Researcher: The target is a ribosomal L7Ae/L30e/S12e/Gadd45 family protein from Eubacteriales.

Target sequence: MDNRLLSLLGIARRAGKLCLGSDAVQETALKGGCPLILFASDLSPRTARTVLAAAAKGNVETATLRENMDEIGCAIGKRTGVIAVNDKGFAKKLLALNAED

Starting antibody Fv, numbered sequentially along each chain: VH: DVQLQESGPSLVKPSQTLSLTCSVTGDSISRHSWSWIRKFPGNRLEYMGFVRPDGSAYYNPSLKSRISITRDTSKNQYYLDLNSVTTEDTATYYCANRNLDYWGQGTLVTVSA VL: DIVLTQSPATLSVTPGNSVSLSCRASQSVSIFLHWYQQKSHESPRLLIKYAEIRESGIPSRFSGSGSGTDFTLSINSVETEDFGMYFCQQSYSSHHTFGGGTKLEIK

The two are predicted to dock like this:
Amino acid sequence: MDNRLLSLLGIARRAGKLCLGSDAVQETALKGGCPLILFASDLSPRTARTVLAAAAKGNVETATLRENMDEIGCAIGKRTGVIAVNDKGFAKKLLALNAED
Amino acid sequence: DVQLQESGPSLVKPSQTLSLTCSVTGDSISRHSWSWIRKFPGNRLEYMGFVRPDGSAYYNPSLKSRISITRDTSKNQYYLDLNSVTTEDTATYYCANRNLDYWGQGTLVTVSA
Amino acid sequence: DIVLTQSPATLSVTPGNSVSLSCRASQSVSIFLHWYQQKSHESPRLLIKYAEIRESGIPSRFSGSGSGTDFTLSINSVETEDFGMYFCQQSYSSHHTFGGGTKLEIK
């Protein structure tokens, strides 16, 4: 099962370009410091709304992945529902891959 | 408070380019993403696309070959260009921020020979 | 495209009564469903974001519910200023789409 998005996410993780977890991502978003926040498909509505509020204040784009927290965990080595992408190049490519459905 | 105002021609001939300007006051456009939306006769709304702070844009796939959204941060304005228009492009055009919580008043553009 | 189907197309109500407006999505949009009001000769006005969060300045008689594919806008004790068009809009995909609208009119 070849997943180009999850593969790229793994590369971004190894490049040190991801921030993981609700609290850390909210802090990054409020500083206006990242081009993209990604949500796992199974993220709880409550957590999603909390992060969306921070993203709005920081003017950060968000997107929801088709992949769940377990699939993300296998690709990047940590199970999480919320990811900030701290690099414009990775963000642009991840958005394009997510839109291919 | 943020205010948006559309300007441009109210009449455009078929096959020409529809060009509109959105003037933004009350905030700088450089830190935000900005959208264009249109409303056809019969109350159908269509999201056309947006431009990001870095100048890159997202376009509605149905318009992608004809649409350009650009900005000039020194004038605090952003723009819509829609090429090769037909009478089916007759609509009220709105500018708005990306999250669609601030809207301009709208401007009716009629495409007619 | 994600199609949003609003029903009913027209809803007639006497002021003081309560109503519910429906929006059904052709596929799940999670919580990424928003409600707008548009009165004659005005721009759309955001009422509810992310299915259930009321926008600042919107009266508490407006509420939203739902997730996934089925969403409801409720208006308790409709006031005369509430008559007009109501649209749902999804932002789940980059290709945002709107519902066809529900006209709320005086009975």
């Amino acid at each position: 099962m070849d997943n180009r998005l999850l593969s790229l996410l793994g590369i971004a993780r190894r490049a040190g370009k991801l921030c993981l977890g609700s609290d850390a991502v909210q802090e990054t978003a409020l500083k206006g410091g990242c081009p993209l926040i990604l949500f796992a498909s199974d993220l709880s509505p409550r957590t999603a709304r909390t992060v969306l509020a921070a993203a709005a204040k920081g003017n950060v784009e968000t997107a929801t992945l088709r992949e769940n927290m377990d699939e993300i965990g296998c690709a990047i080595g940590k199970r999480t529902g919320v990811i900030a992408v701290n690099d414009k190049g990775f963000a642009k490519k991840l958005l394009a891959l997510n839109a291919e459905d | 408070d943020v205010q948006l105002q559309e300007s441009g021609p109210s009449l455009v001939k078929p096959s020409q380019t529809l060009s509109l300007t959105c003037s933004v006051t009350g905030d700088s456009i450089s830190r935000h993403s900005w959208s264009w939306i249109r409303k056809f006769p019969g109350n159908r709304l269509e999201y056309m696309g947006f431009v990001r702070p870095d100048g890159s844009a997202y376009y509605n796939p149905s318009l992608k070959s004809r649409i350009s959204i650009t900005r000039d941060t020194s004038k605090n304005q952003y723009y819509l260009d829609l090429n090769s228009v037909t009478t089916e492009d007759t609509a009220t055009y709105y500018c708005a921020n990306r999250n669609l919580d601030y809207w301009g008043q709208g401007t009716l553009v009629t495409v007619s020979a | 495209d994600i199609v949003l189907t609003q029903s009913p197309a027209t809803l007639s109500v006497t002021p003081g009564n309560s109503v519910s407006l429906s929006c059904r999505a052709s596929q799940s949009v999670s919580i990424f469903l928003h409600w707008y009001q548009q009165k004659s000769h005005e721009s759309p006005r955001l009422l509810i974001k992310y299915a259930e969060i009321r926008e600042s300045g919107i009266p508490s008689r407006f509420s939203g519910s739902g997730s996934g594919t089925d969403f409801t806008l409720s208006i308790n004790s409709v006031e005369t200023e509430d008559f007009g068009m109501y649209f749902c809009q999804q932002s789940y995909s980059s290709h945002h789409t709107f519902g066809g609208g529900t006209k709320l009119e005086i009975k």

Modeller: Every structure and binding effect here is a computer prediction, not a measurement.

Researcher: Is any binding penalty predicted from VH R52Y, in CDR-H2?

Modeller: Yes, a large one. VH Arg52 forms a salt bridge with Glu61 in a target loop. Tyrosine is neutral and less flexible, and the mutant has no reliable docked pose, which suggests that the charge pair helps position the antibody.

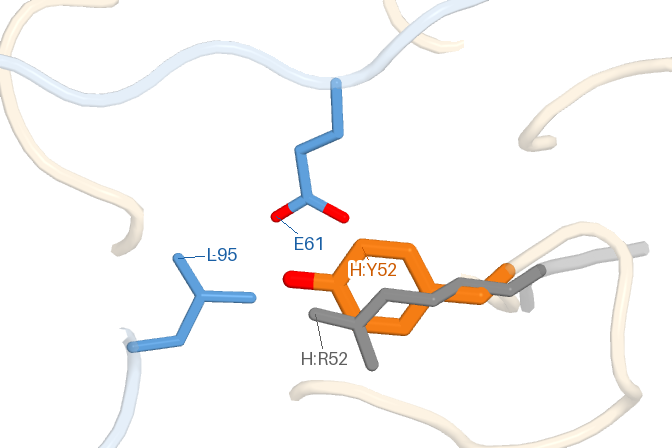
VH R52Y overlaid on the parent's pose near Glu61 and Leu95, with the old side chain gray, the new one orange and target residues blue. Dashes in these pictures mark polar contacts in a single prediction; the text counts only contacts that most of the models share.

Researcher: Can the VL I31Y mutant, in CDR-L1, out-bind the parent in the model?

Modeller: No, it falls far short. VL Ile31 rests against Pro45 and Arg49 on a target helix. With tyrosine, no convincing binding mode emerges. The long, rigid ring may not fit where the compact branched chain does.

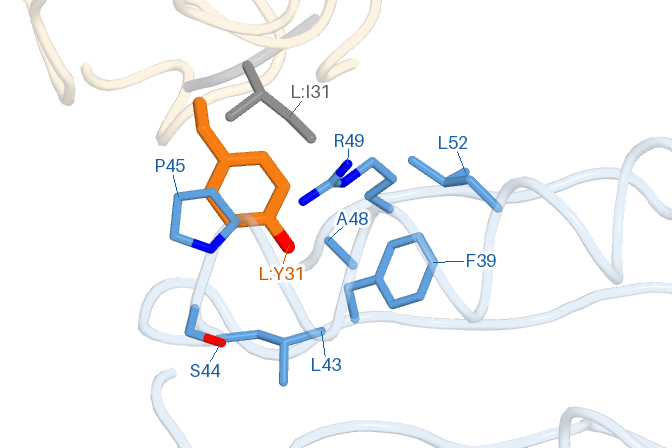
VL I31Y with target Phe39, Leu43, Ser44, Pro45, Ala48, Arg49 and Leu52.

Researcher: Would one anticipate weaker binding from VL F32M, next door?

Modeller: Yes, weaker binding is anticipated. VL Phe32 lies against the target's hydrophobic Phe39 and Leu52. Methionine reaches both, but a flexible chain probably covers them less well than a flat ring. VH His32 also stops packing against target Asn59.

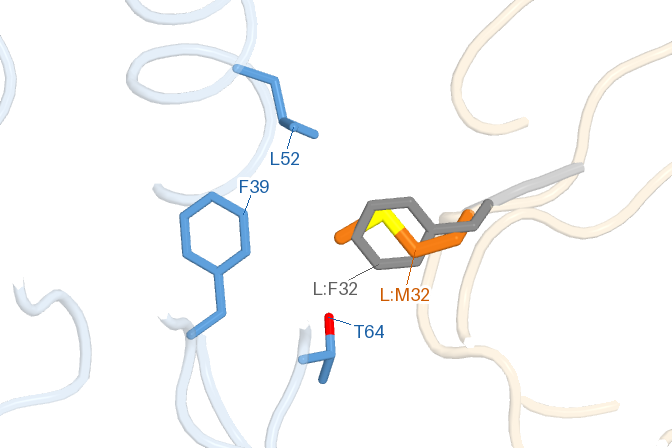
VL F32M with target Phe39, Leu52 and Thr64.

Researcher: Does VH D54R, in CDR-H2, carry a predicted penalty?

Modeller: Yes, it does. VH Asp54 only grazes target Lys88. Arginine presses against that lysine, putting two positive charges close together, and the repulsion plausibly outweighs the added contact.

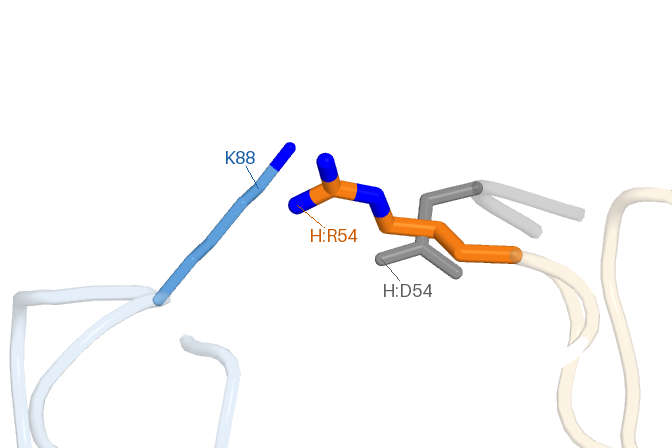
VH D54R with target Lys88.

Researcher: Can VH R52L beat the parent's computed binding?

Modeller: No, it falls well short. The salt bridge to target Glu61 goes and the pose shifts, with the leucine settling against target Leu95 and Ala96. VH Ser33 gains a hydrogen bond to Glu61, and VH Pro53 and Asp54 meet target Lys92. But VH His32 loses its hold on target Asn59, and VH Arg98 no longer packs against Glu61. As with tyrosine, a neutral side chain seems a poor substitute for this charge.

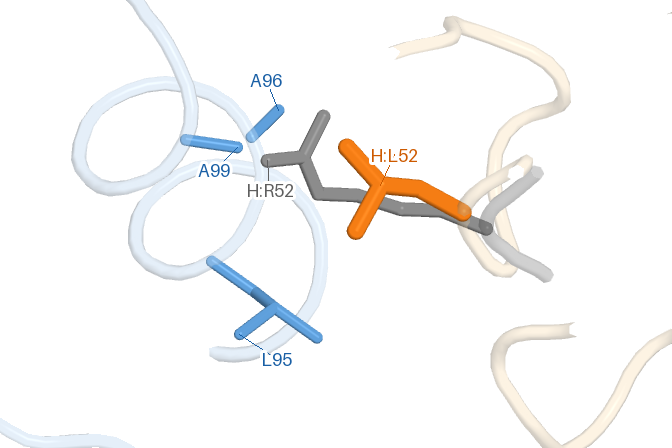
VH R52L, with the parent overlaid on the new pose, beside target Leu95, Ala96 and Ala99.

Researcher: Should we expect VL Y50M, in CDR-L2, to bind less well?

Modeller: Yes, much weaker binding is expected. VL Tyr50 has a backbone hydrogen bond with target Arg49 and leans on target Leu52. The methionine mutant's placement is too uncertain to read contacts from, but the ring may be what seats this loop against the helix.

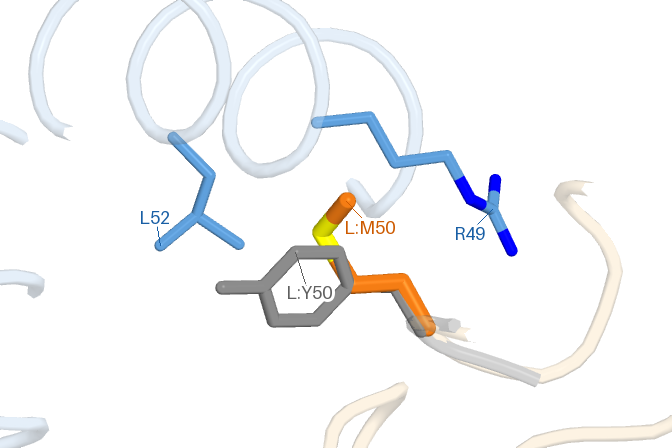
VL Y50M with target Arg49 and Leu52.

Researcher: Any modelled cost from VL I31V?

Modeller: Yes, a heavy one. Valine touches target Pro45 and Arg49 just as isoleucine does, so the contacts don't explain the drop. Since it is only one carbon smaller, the position may need a very exact fit.

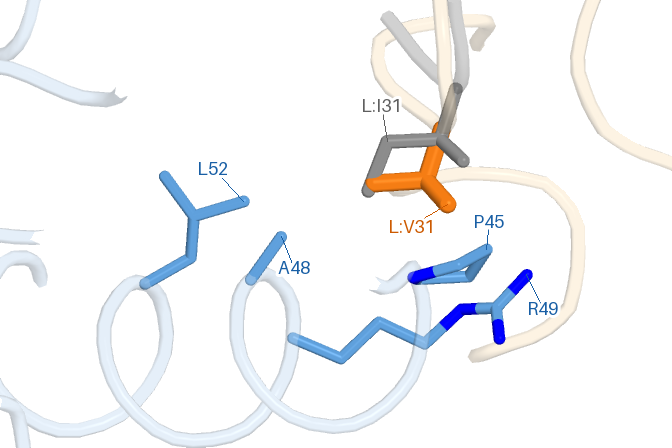
VL I31V with target Pro45, Ala48, Arg49 and Leu52.

Researcher: Is VH R31Y, in CDR-H1, predicted to out-bind the parent?

Modeller: No, it ties. VH Arg31 merely brushes target Asn59. The tyrosine mutant makes a backbone hydrogen bond there, and VL Ile31 gains contact with target Ala48. Neither brings a clear benefit, so the parent stays.

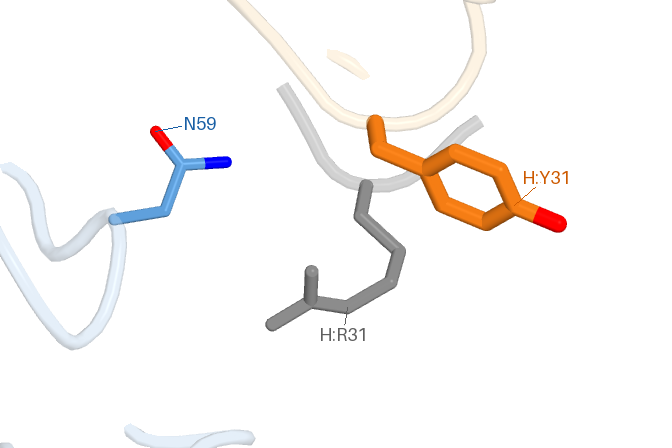
VH R31Y with target Asn59.

Researcher: Would one anticipate weaker binding with VH R31N?

Modeller: No, comparable binding is anticipated. Asparagine skims target Asn59 as arginine does. Charged, aromatic and small polar residues all fare alike, suggesting that this side chain contributes little.

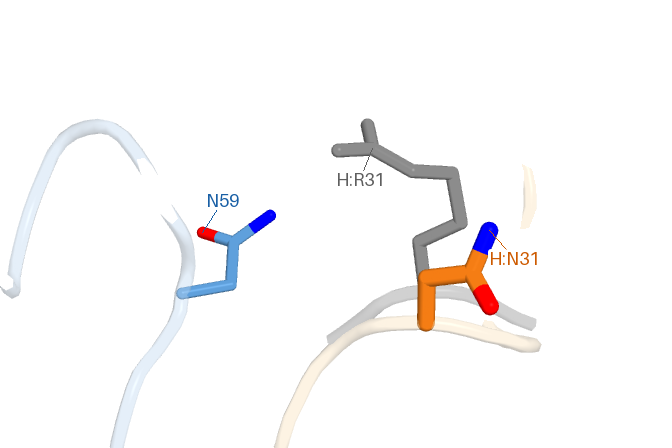
VH R31N with target Asn59.

Researcher: Is a binding penalty predicted for VL I53T, in CDR-L2?

Modeller: None; it's a bonus, and this mutant becomes the parent. VL Ile53 packs against target Arg49, whereas threonine hardly reaches it, and VH His32 loses its packing against target Asn59. Those losses don't account for a gain. Possibly a smaller, less greasy residue is more comfortable beside the charged arginine.

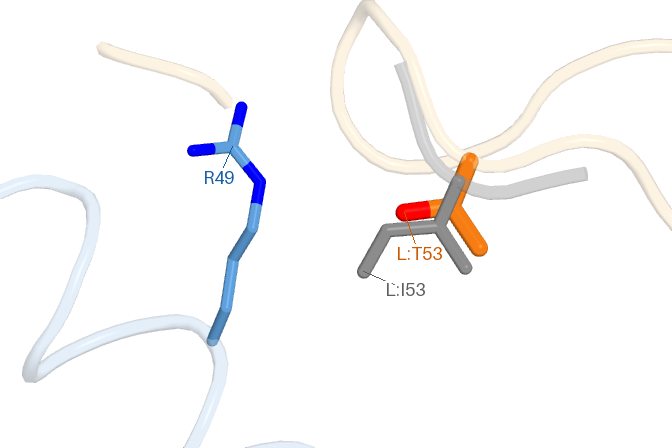
VL I53T with target Arg49.

Researcher: Can VH P53G, in CDR-H2, out-bind that new parent in the model?

Modeller: Yes, it can, and it is carried forward with VL I53T. Neither proline nor glycine has a lasting contact with the target, but VL Tyr92 gains a hydrogen bond to the backbone of target Ser41. Glycine allows backbone angles that proline forbids, so the antibody may settle a little differently.

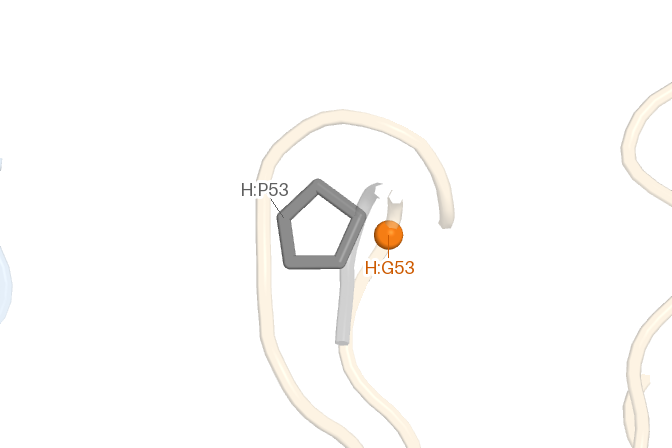
VH P53G, with the parent overlaid on the new pose and no target residue near enough to draw.

Researcher: Would you expect VH S33M, in CDR-H1, to weaken binding?

Modeller: Yes, the expected loss is large. In this parent, VH Ser33 hydrogen-bonds to target Glu61 through both backbone and side chain. Methionine only lies against the glutamate, probably a poor trade beside a charged group. VH His32 regains its packing against target Asn59, but the bond from VL Tyr92 to target Ser41 disappears.

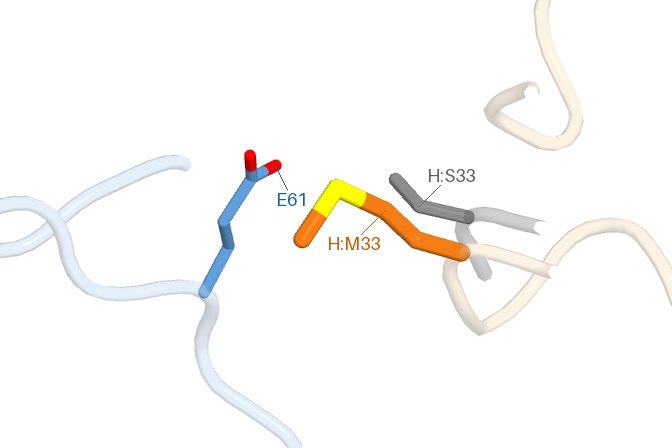
VH S33M with target Glu61.

Researcher: Any computed penalty from VL I31F?

Modeller: Yes, a severe one. Phenylalanine keeps isoleucine's contacts with target Pro45 and Arg49 and adds Ala48 and Leu52. Meanwhile, in CDR-L3, VL Tyr92 loses its bond to target Ser41 and VL Ser94 leaves target Ala99. The ring may wedge the partners apart. With tyrosine and valine also faring badly, this site appears to need isoleucine's particular shape.

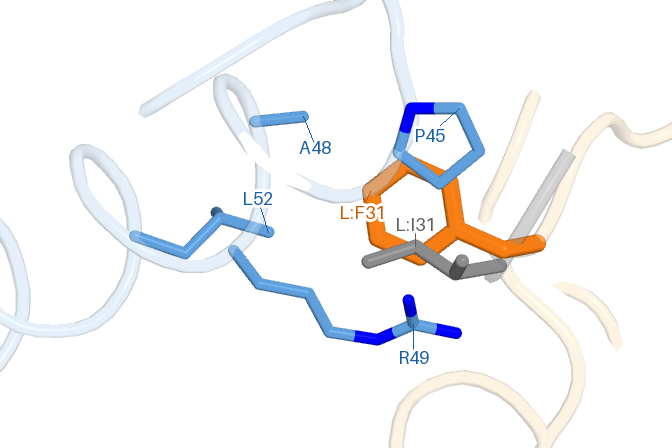
VL I31F with target Pro45, Ala48, Arg49 and Leu52.

Researcher: Can VL S93R, in CDR-L3, improve on the parent's predicted binding?

Modeller: Yes, it can, and it joins the two mutations already kept. VL Ser93 has no stable contact. Arginine reaches a target strand, hydrogen-bonds to the backbone of Thr64 and lies along Arg66. VH Arg31 also gains a backbone hydrogen bond with target Asn59, while VL Tyr92 loses its bond to target Ser41. The new contacts apparently outweigh the like charge of Arg66; arginines can stack despite their charge.

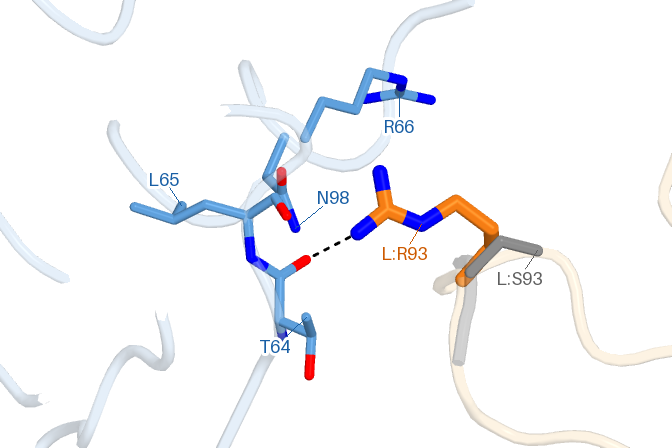
VL S93R with target Thr64, Leu65, Arg66 and Asn98.

Researcher: Would one anticipate VL E52I, in CDR-L2, binding less well than this parent?

Modeller: No, similar binding is anticipated, and the mutation isn't kept. VL Glu52 both packs against target Arg49 and forms a salt bridge with it. Isoleucine retains only the packing. The bridge may be worth little once the cost of taking water away from both charges is paid.

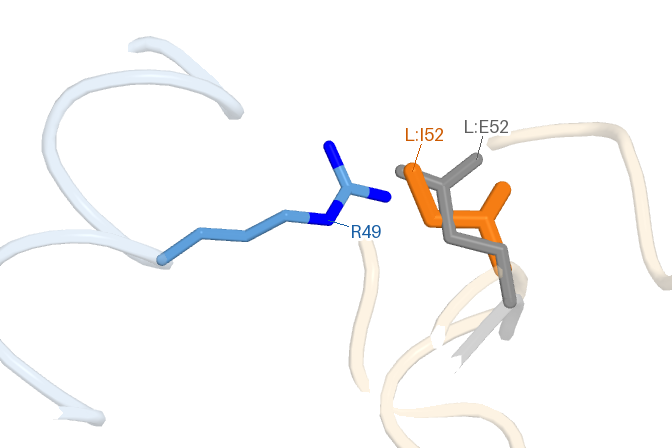
VL E52I with target Arg49.

Researcher: Does the model show a penalty for VL R93I?

Modeller: Yes, a large one. The hydrogen bond to target Thr64 and the contact with target Arg66 both vanish, and isoleucine finds no steady partner. Relieving the like-charge pairing doesn't compensate, which supports the idea that arginine's reach and hydrogen bonding matter here.

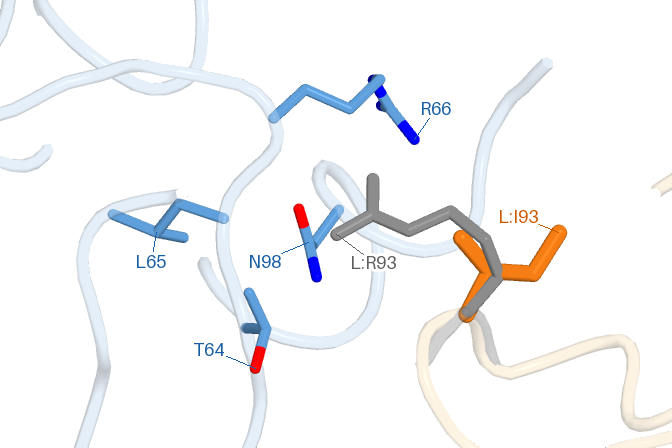
VL R93I with target Thr64, Leu65, Arg66 and Asn98.

Researcher: Can VH R98H, in CDR-H3, out-bind the parent in the predictions?

Modeller: No, it comes out about level, so arginine stays. VH Arg98 lies against target Glu61 and forms a salt bridge with it, while histidine makes no persistent contact. The contacts don't explain why that costs so little. Perhaps VH Arg52 already satisfies the glutamate.

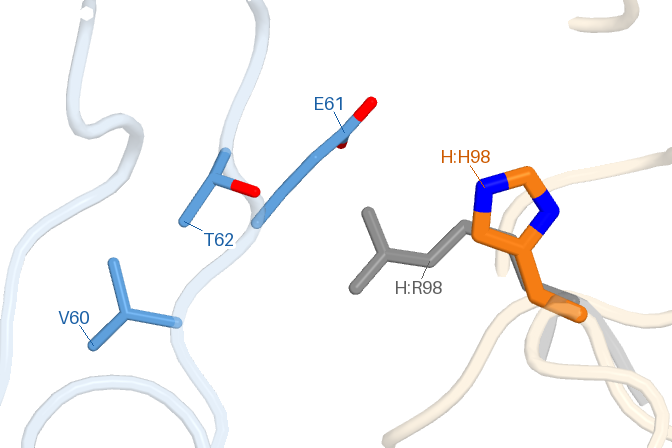
VH R98H with target Val60, Glu61 and Thr62.

Researcher: Should we expect weaker binding from VL T53A?

Modeller: No, about the same is expected, and threonine stays. Its faint contact with target Arg49 is gone with alanine. That suggests the earlier gain comes from removing isoleucine's bulk rather than from adding threonine's hydroxyl.

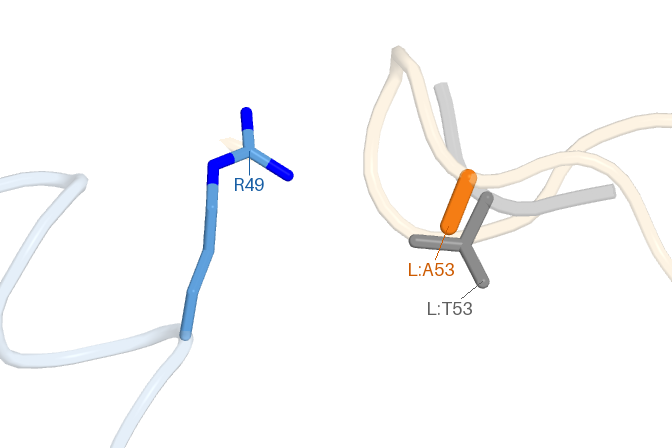
VL T53A with target Arg49.

Researcher: Which design is best overall?

Modeller: The one with VH P53G, VL I53T and VL S93R. It is predicted to bind far better than the starting antibody, with a confidently modelled interface.

Its sequence: VH: DVQLQESGPSLVKPSQTLSLTCSVTGDSISRHSWSWIRKFPGNRLEYMGFVRGDGSAYYNPSLKSRISITRDTSKNQYYLDLNSVTTEDTATYYCANRNLDYWGQGTLVTVSA VL: DIVLTQSPATLSVTPGNSVSLSCRASQSVSIFLHWYQQKSHESPRLLIKYAETRESGIPSRFSGSGSGTDFTLSINSVETEDFGMYFCQQSYRSHHTFGGGTKLEIK

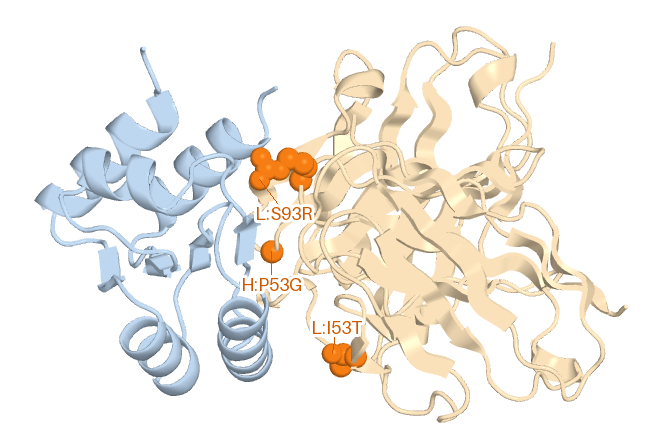
The final complex, with the target pale blue, the antibody pale orange and side chains that differ from the start as orange spheres.

Researcher: What does this target want from a binder?

Modeller: The predictions favor closely fitted hydrophobic side chains on the target's Pro45, Arg49 and Leu52 helix and nearby Phe39: isoleucine at VL 31, phenylalanine at VL 32 and tyrosine at VL 50. Beside them, VL 53 does better small, as threonine or alanine.

At target Glu61, they favor a positive arginine at VH 52 and a small hydrogen-bonding serine at VH 33, although the serine's bonds aren't evident in the final model. Glycine is preferred to proline at VH 53. At target Thr64 and Arg66, they favor the long reach and hydrogen bonding of arginine at VL 93.

VH His32 on target Asn59, VL Tyr92 on Thr64, and VH Tyr58 and VL Ser94 on Ala99 complete the interface, though their importance is untested. VH 31, VH 98 and VL 52 tolerate the substitutions tried, even where a salt bridge is lost.

For predicted binding, avoid resizing VL Ile31, swapping the rings at VL 32 and 50 for methionine, putting hydrophobic residues at VH 33, VH 52 or VL 93, and placing a positive charge at VH 54 beside target Lys88.